The target is the bacterial ribonuclease VapC.

Target sequence: MIAERILIDASVWIEYFRNQSQNIVDFVMEIARNSEICVPRVVLAELMQGAKSEKELSAIAEFMDAFTIIDQTDHTWVKAGRLSHALRKKGKNVHLTDCYIAVIAQENSCAVLTLDEHFKDIRHHTRLDLVDIDR

Starting nanobody, numbered sequentially: EVQLVESGGGLVQPGGSLTLSCAASGFTGRILLDAWYRQAPGKKRELVAGIYRSGFTLYMDSVKGRFTISRDNAKNSVYLQMNSLRAEDTAVYYCARYEKEPGSPYLRDHWGQGTLVTVSS

Structure prediction before any mutation:
């Protein structure tokens, strides 16, 4: 059963916009037909930061505006910091932004769709829901 | 009712050119992406080219430099200019439109019936 709400992180969106894998493009469109796609502002910022042209920046802005923007709580960053700290004590160096993504996804009842293998380490620690990509 | 109608397919020799057209009607939502897909016999349907609402375009690697996607908003039409055609471009070509309707959390896709392009000597 596909999760009702899905947070797609920047790694997937970058692959989608660059058309580097048709399987990812098709999978994202399938997700968008059956689930509510949720976009935290940090993911939007990451996509804007990585855009290679003004046209790409405009395409990202217009496309993402169609999806559900999710917001953090007053505690989201502190929880992300605590998660990052806990993972580091177990020898797992997971970027703070990925920890933030995991926290805001759980706060918003989202499963995470990502190409970043570090989310497997987070799931092992926190019961984060991950969507499998069929490549 | 939403409709996409492709035209312009046909038989052409290698090195030739064709222009595919897709006439759109009945859309009331926000249009996010117009695309051309193709499907050769026995193969998966594959994305050929896309054009976002902003005008940003994308192309599969094998068609870059040979195909050009464009849109005419006044005519509600999307075009695929195909140049330097090769035998491997033989396929049924489909127009697709992705839109977001107000009040729906889901993206909707719409597809034409397809137009056949045959490239053979």
């Amino acid at each position: 059963m596909i999760a009702e709400r899905i947070l797609i992180d920047a790694s997937v969106w970058i692959e989608y916009f660059r058309n580097q894998s048709q399987n990812i493009v098709d999978f994202v469109m399938e997700i968008a037909r059956n689930s509510e796609i949720c976009v935290p502002r940090v993911v939007l910022a990451e996509l804007m930061q990585g855009a290679k042209s003004e046209k790409e920046l405009s395409a990202i802005a217009e496309f993402m505006d169609a999806f559900t923007i999710i917001d953090q709580t007053d505690h989201t960053w502190v929880k992300a910091g605590r998660l990052s700290h806990a993972l580091r004590k177990k020898g797992k160096n997971v970027h703070l932004t990925d920890c933030y993504i995991a926290v805001i996804a759980q706060e918003n009842s989202c499963a995470v769709l990502t190409l970043d293998e570090h989310f497997k380490d987070i799931r092992h620690h926190t019961r984060l829901d991950l969507v499998d990509i069929d490549r | 009712e939403v409709q996409l109608v492709e035209s312009g397919g046909g038989l052409v020799q290698p090195g030739g050119s064709l222009t595919l057209s897709c006439a759109a009607s009945g859309f009331t939502g926000r249009i996010l992406l117009d695309a051309w897909y193709r499907q050769a016999p026995g193969k998966k349907r594959e994305l050929v080219a896309g054009i976002y609402r902003s005008g940003f375009t994308l192309y599969m690697d094998s068609v870059k430099g040979r195909f050009t996607i464009s849109r005419d908003n006044a005519k509600n039409s999307v075009y695929l200019q195909m140049n330097s055609l090769r035998a491997e471009d033989t396929a049924v070509y489909y127009c697709a439109r992705y839109e977001k309707e107000p009040g729906s959390p889901y993206l909707r896709d719409h597809w034409g019936q397809g137009t056949l392009v045959t490239v053979s000597s």

Every structure and binding change here is a computed prediction, not a measurement.

## Positions 33, 54 and 56

We begin by giving the binder glutamine in place of Leu33, lysine in place of Ser54 and asparagine in place of Phe56. Leu33 grazes the target, Ser54 meets target Ser58 and Glu62, and Phe56 lies against target Lys55, Glu56 and Ala59.

Predicted affinity decreases sharply, and no reliable pose emerges. Losing the aromatic packing may contribute, but we cannot separate the mutations.

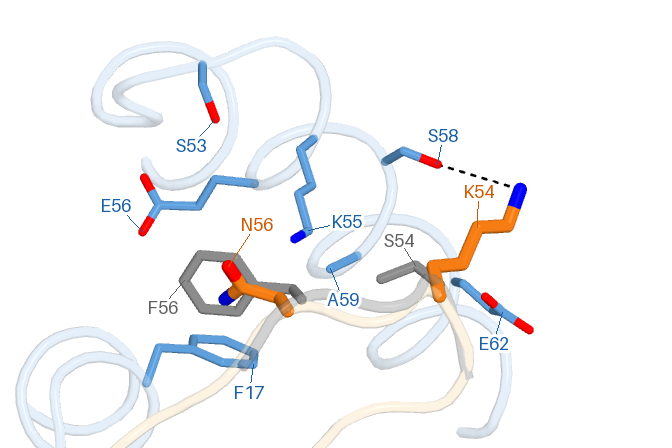
Asparagine in place of Phe56 and lysine in place of Ser54 (old gray, new orange), near target Lys55 and Ala59 (blue). These views use one predicted model apiece and draw its polar contacts as dashes; the text counts only contacts that most of the models share.

## Position 109

Next comes leucine in place of Asp109, which forms a salt bridge with target Arg33.

This mutant ranks far higher and becomes the best design so far. Leucine still packs against Arg33, suggesting that nonpolar contact with the arginine matters more here than pairing its charge. Elsewhere, the binder gains contacts with target Gln20, Gln22 and Lys55.

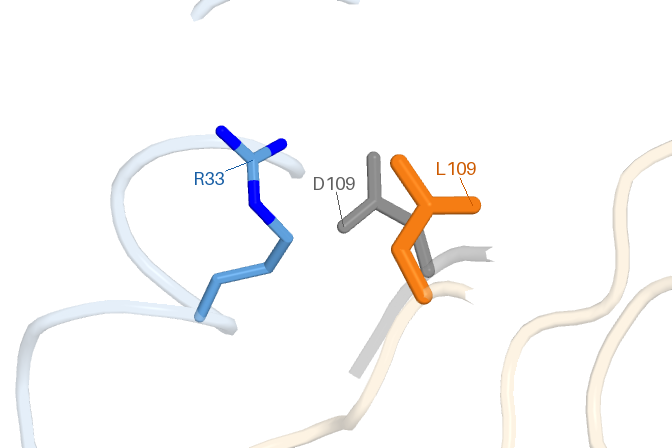
Leucine in place of Asp109, beside target Arg33.

## Positions 54 and 107

Now consider tyrosine in place of both Ser54 and Leu107. The serine touches target Lys55 and Ser58; the leucine nestles among target Ala32, Phe63 and Phe67.

The pair underperforms badly in silico. Tyr54 meets target Glu62 and Phe63, giving up a hydrogen bond to the Lys55 backbone, while binder Tyr107 loses Phe63. The rings may be too bulky for these sites.

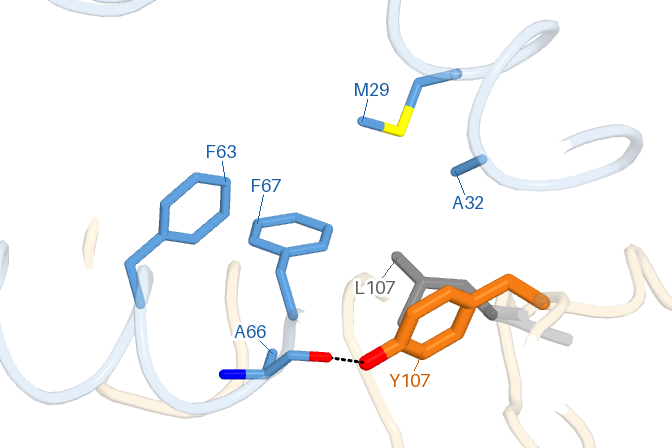
Tyrosine in place of Leu107, near target Ala32, Phe63 and Phe67.

## Positions 32, 52 and 101

Here we have isoleucine in place of Leu32, phenylalanine in place of Tyr52 and tyrosine in place of Glu101. Leu32 touches target Phe63 and Ala66. Tyr52 hydrogen-bonds to target Tyr16 and sits against Phe17, Ala59 and Phe63. Glu101 has no lasting partner.

Predicted affinity increases, and all three carry forward. Ile32 and Phe52 preserve the packing, and Tyr101 remains unengaged. This hydrophobic patch may prefer a ring without a hydroxyl, though no mutation is isolated.

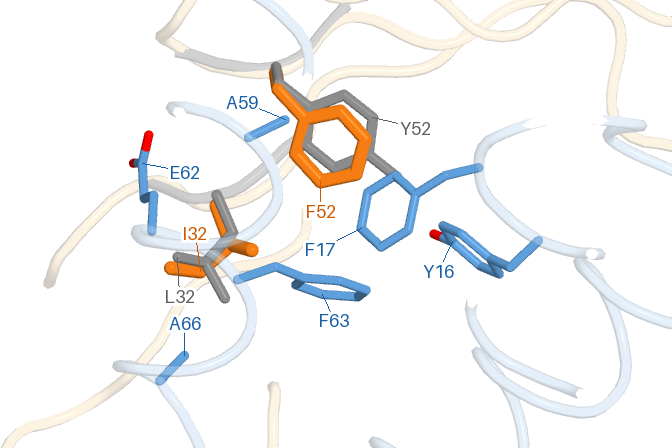
Phenylalanine in place of Tyr52 and isoleucine in place of Leu32, near target Tyr16 and Phe63.

## Positions 55 and 109

This mutant has alanine in place of Gly55, which brushes target Lys55, and proline in place of Leu109, which rests on target Arg33.

It outperforms the best design so far in silico, so both mutations stay. Alanine now packs against Lys55, and proline keeps the Arg33 contact. Both restrict backbone motion, which may steady their loops.

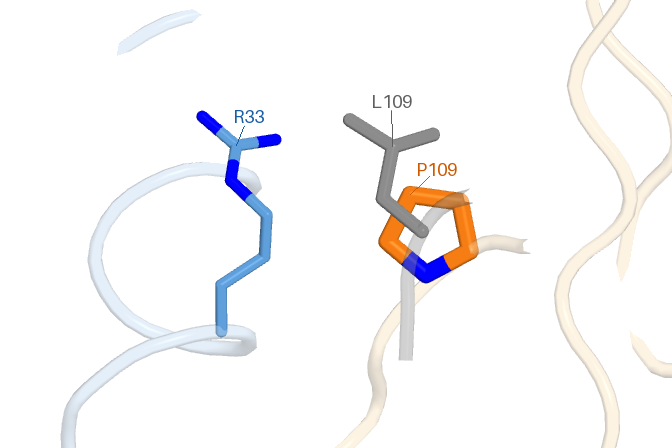
Proline in place of Leu109, beside target Arg33.

## Position 32

What about tryptophan in place of Ile32, which contacts target Phe63 and Ala66?

It is computed to be highly unfavorable. Tryptophan adds hydrogen bonds to the target backbone at Glu62 and Phe63, but the binder shifts and loses framework contacts with target Gln22. The large ring probably cannot fit without displacing the binder.

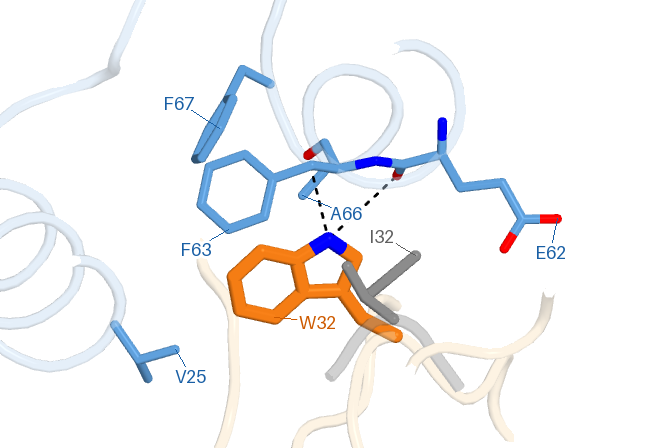
Tryptophan in place of Ile32, near target Glu62, Phe63 and Ala66.

## Position 105

We turn to glycine in place of Pro105, a CDR3 residue leaning on target Glu36.

The mutant ranks far lower. Glycine only skims target Ser35 and Glu36, and binder Arg108 stops packing against target Arg33. Proline likely supplies both contact surface and loop rigidity.

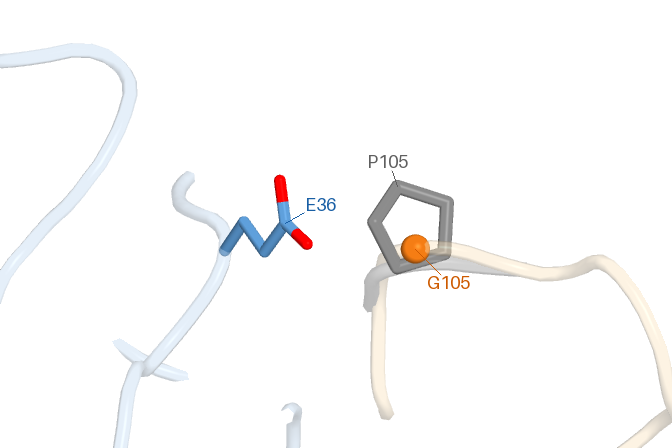
Glycine in place of Pro105, beside target Glu36.

## Position 106

Next door, we try glutamine in place of Tyr106, whose ring spans target Arg33, Asn34 and Ser35.

Predicted affinity decreases steeply. Glutamine reaches the same residues, but binder Arg108 loses its hold on Arg33. A flexible amide may support this region less well than a broad ring.

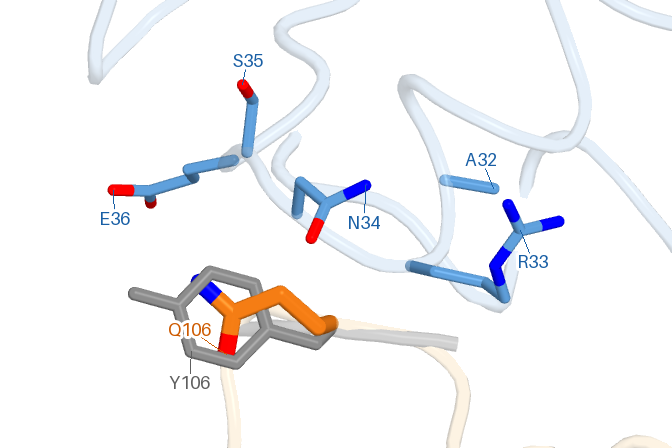
Glutamine in place of Tyr106, along target Arg33, Asn34 and Ser35.

## Positions 52, 55 and 57

Now take tyrosine in place of Phe52, glycine in place of Ala55 and alanine in place of Thr57. Phe52 occupies the patch around target Phe17, Ala55 touches target Lys55, and Thr57's backbone hydrogen-bonds to target Gln20.

This combination ranks lower. The hydrogen bond to target Tyr16 returns, but apparently cannot compensate for the fading Lys55 and Gln20 contacts.

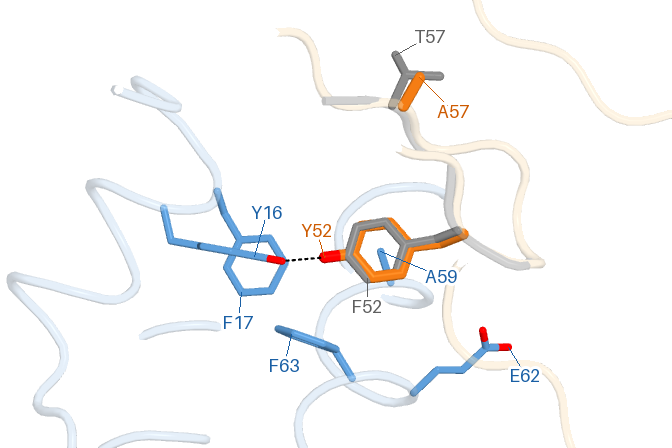
Tyrosine in place of Phe52 and alanine in place of Thr57, with target Tyr16 and Phe17.

## Positions 58 and 100

Consider threonine in place of Leu58 and glutamate in place of Lys100. The leucine lies against target Tyr16 and Gln20; the lysine hydrogen-bonds to the backbone of target Ala66.

Together they are computed to be strongly unfavorable, leaving no dependable pose. Threonine offers less hydrophobic surface, and glutamate cannot donate lysine's hydrogen bond; either could matter.

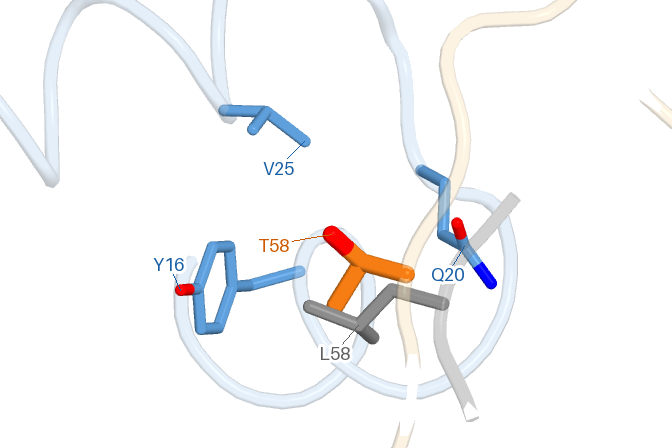
Threonine in place of Leu58, near target Tyr16 and Gln20.

## Positions 58, 105 and 106

This mutant carries tryptophan in place of Leu58 and histidine in place of both Pro105 and Tyr106. The leucine meets target Tyr16 and Gln20, while the other two cover target Arg33 through Glu36.

It underperforms by a wide margin and cannot be placed with confidence. Crowding at position 58 or a disturbed CDR3 is plausible, but we have no contacts to check.

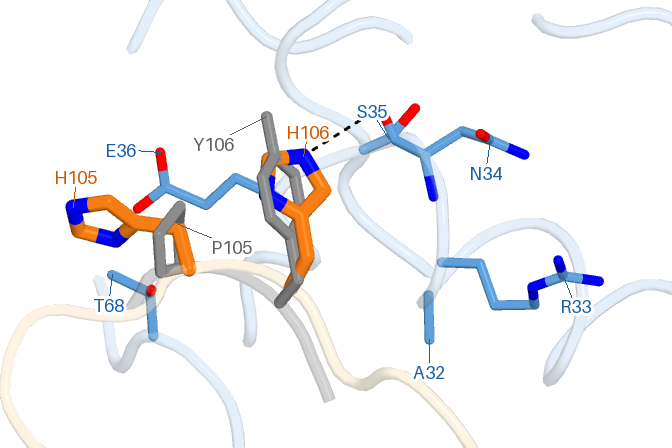
Histidine in place of Pro105 and Tyr106, along target Arg33 through Glu36.

## Positions 33, 56 and 108

Next are valine in place of Leu33, methionine in place of Phe56 and serine in place of Arg108. Leu33 hardly reaches the target, Phe56 contacts target Phe17, Lys55, Glu56 and Ala59, and Arg108 lies against target Arg33, hydrogen-bonding to its backbone.

We see a large decrease in predicted affinity. Valine gains target Phe63, but methionine loses Glu56 and serine scarcely reaches Arg33. Those losses probably outweigh the gain.

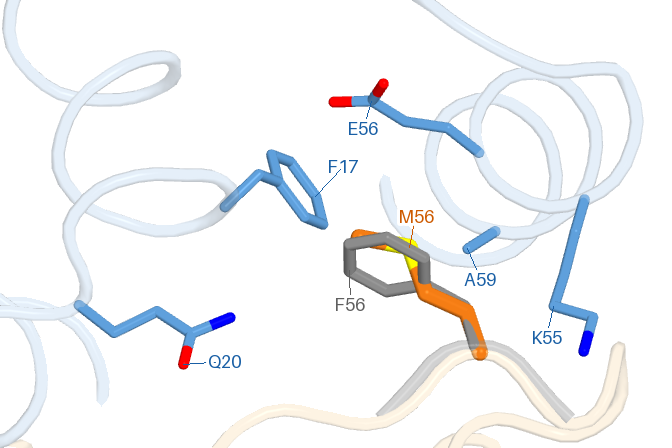
Methionine in place of Phe56, among target Phe17, Lys55, Glu56 and Ala59.

## Positions 59 and 108

Here we put threonine in place of Tyr59, whose backbone bonds to target Gln20, and glutamate in place of Arg108, the partner of target Arg33.

The result ranks lower. Threonine keeps its bond. Glutamate touches Arg33 but forms no salt bridge and loses the backbone hydrogen bond, which may explain the drop, along with lost framework contacts.

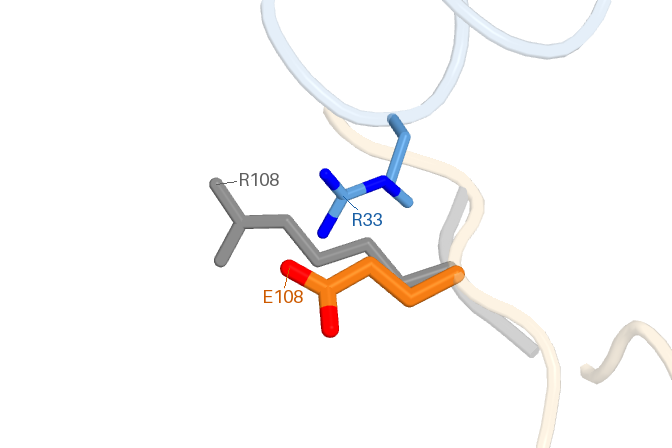
Glutamate in place of Arg108, beside target Arg33.

## Position 106 again

Suppose we put alanine in place of Tyr106, which covers target Arg33, Asn34 and Ser35.

This mutation is computed to be very unfavorable, with no trustworthy pose. As with glutamine, the likely problem is the missing ring.

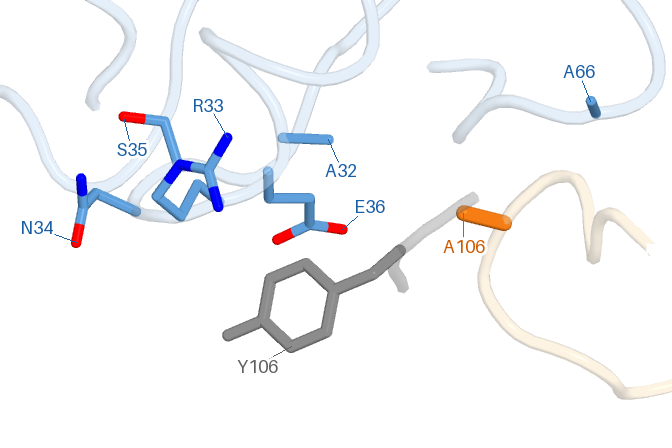
Alanine in place of Tyr106, near target Arg33, Asn34 and Ser35.

## Positions 57, 58 and 108

Now we have alanine in place of Thr57 and isoleucine in place of both Leu58 and Arg108. Thr57 bonds to target Gln20, Leu58 touches target Tyr16 and Gln20, and Arg108 holds target Arg33.

Predicted affinity decreases. Ile58 keeps its partners, but Ala57 only grazes Gln20 and Ile108 loses steady contact, so the missing hydrogen bonds are plausible causes.

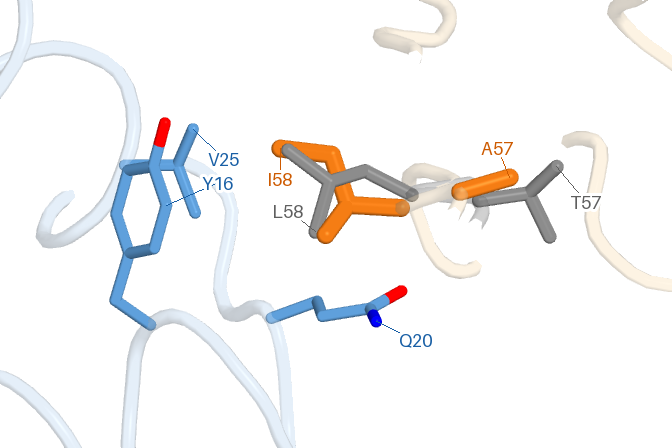
Isoleucine in place of Leu58 and alanine in place of Thr57, near target Tyr16 and Gln20.

## What the predictions favor

The best design overall carries Ile32, Phe52, Ala55, Tyr101 and Pro109, and ranks far higher than the start.

Its sequence: EVQLVESGGGLVQPGGSLTLSCAASGFTGRIILDAWYRQAPGKKRELVAGIFRSAFTLYMDSVKGRFTISRDNAKNSVYLQMNSLRAEDTAVYYCARYEKYPGSPYLRPHWGQGTLVTVSS

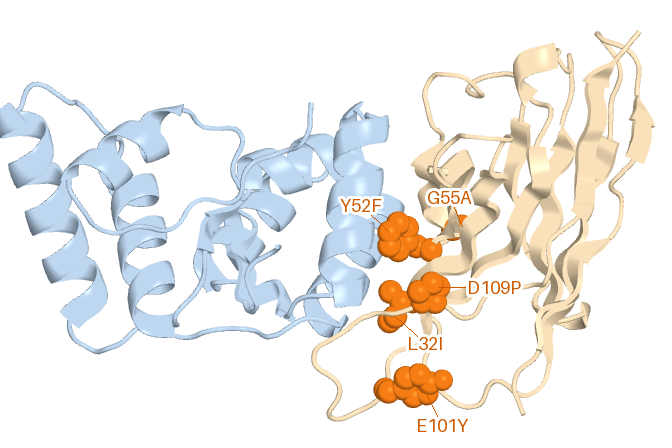
The final complex, with the target pale blue, the binder pale orange and mutated side chains as orange spheres.

The predictions favor hydrophobic side chains against target Tyr16, Phe17, Ala59 and Phe63: aromatic at binder positions 52 and 56, aliphatic at 32, 58 and 107. Most of that evidence comes from combined mutations.

Along target Arg33 through Glu36, they favor binder Pro105, the Tyr106 ring and a nonpolar residue at 109, each supported by single mutations. Less directly, they favor binder Lys100 and Arg108 as long hydrogen-bond donors to the target backbone.

They argue against tryptophan at binder position 32, glycine at 105 and removing the ring at 106, and against assuming that target Arg33 needs an acidic partner.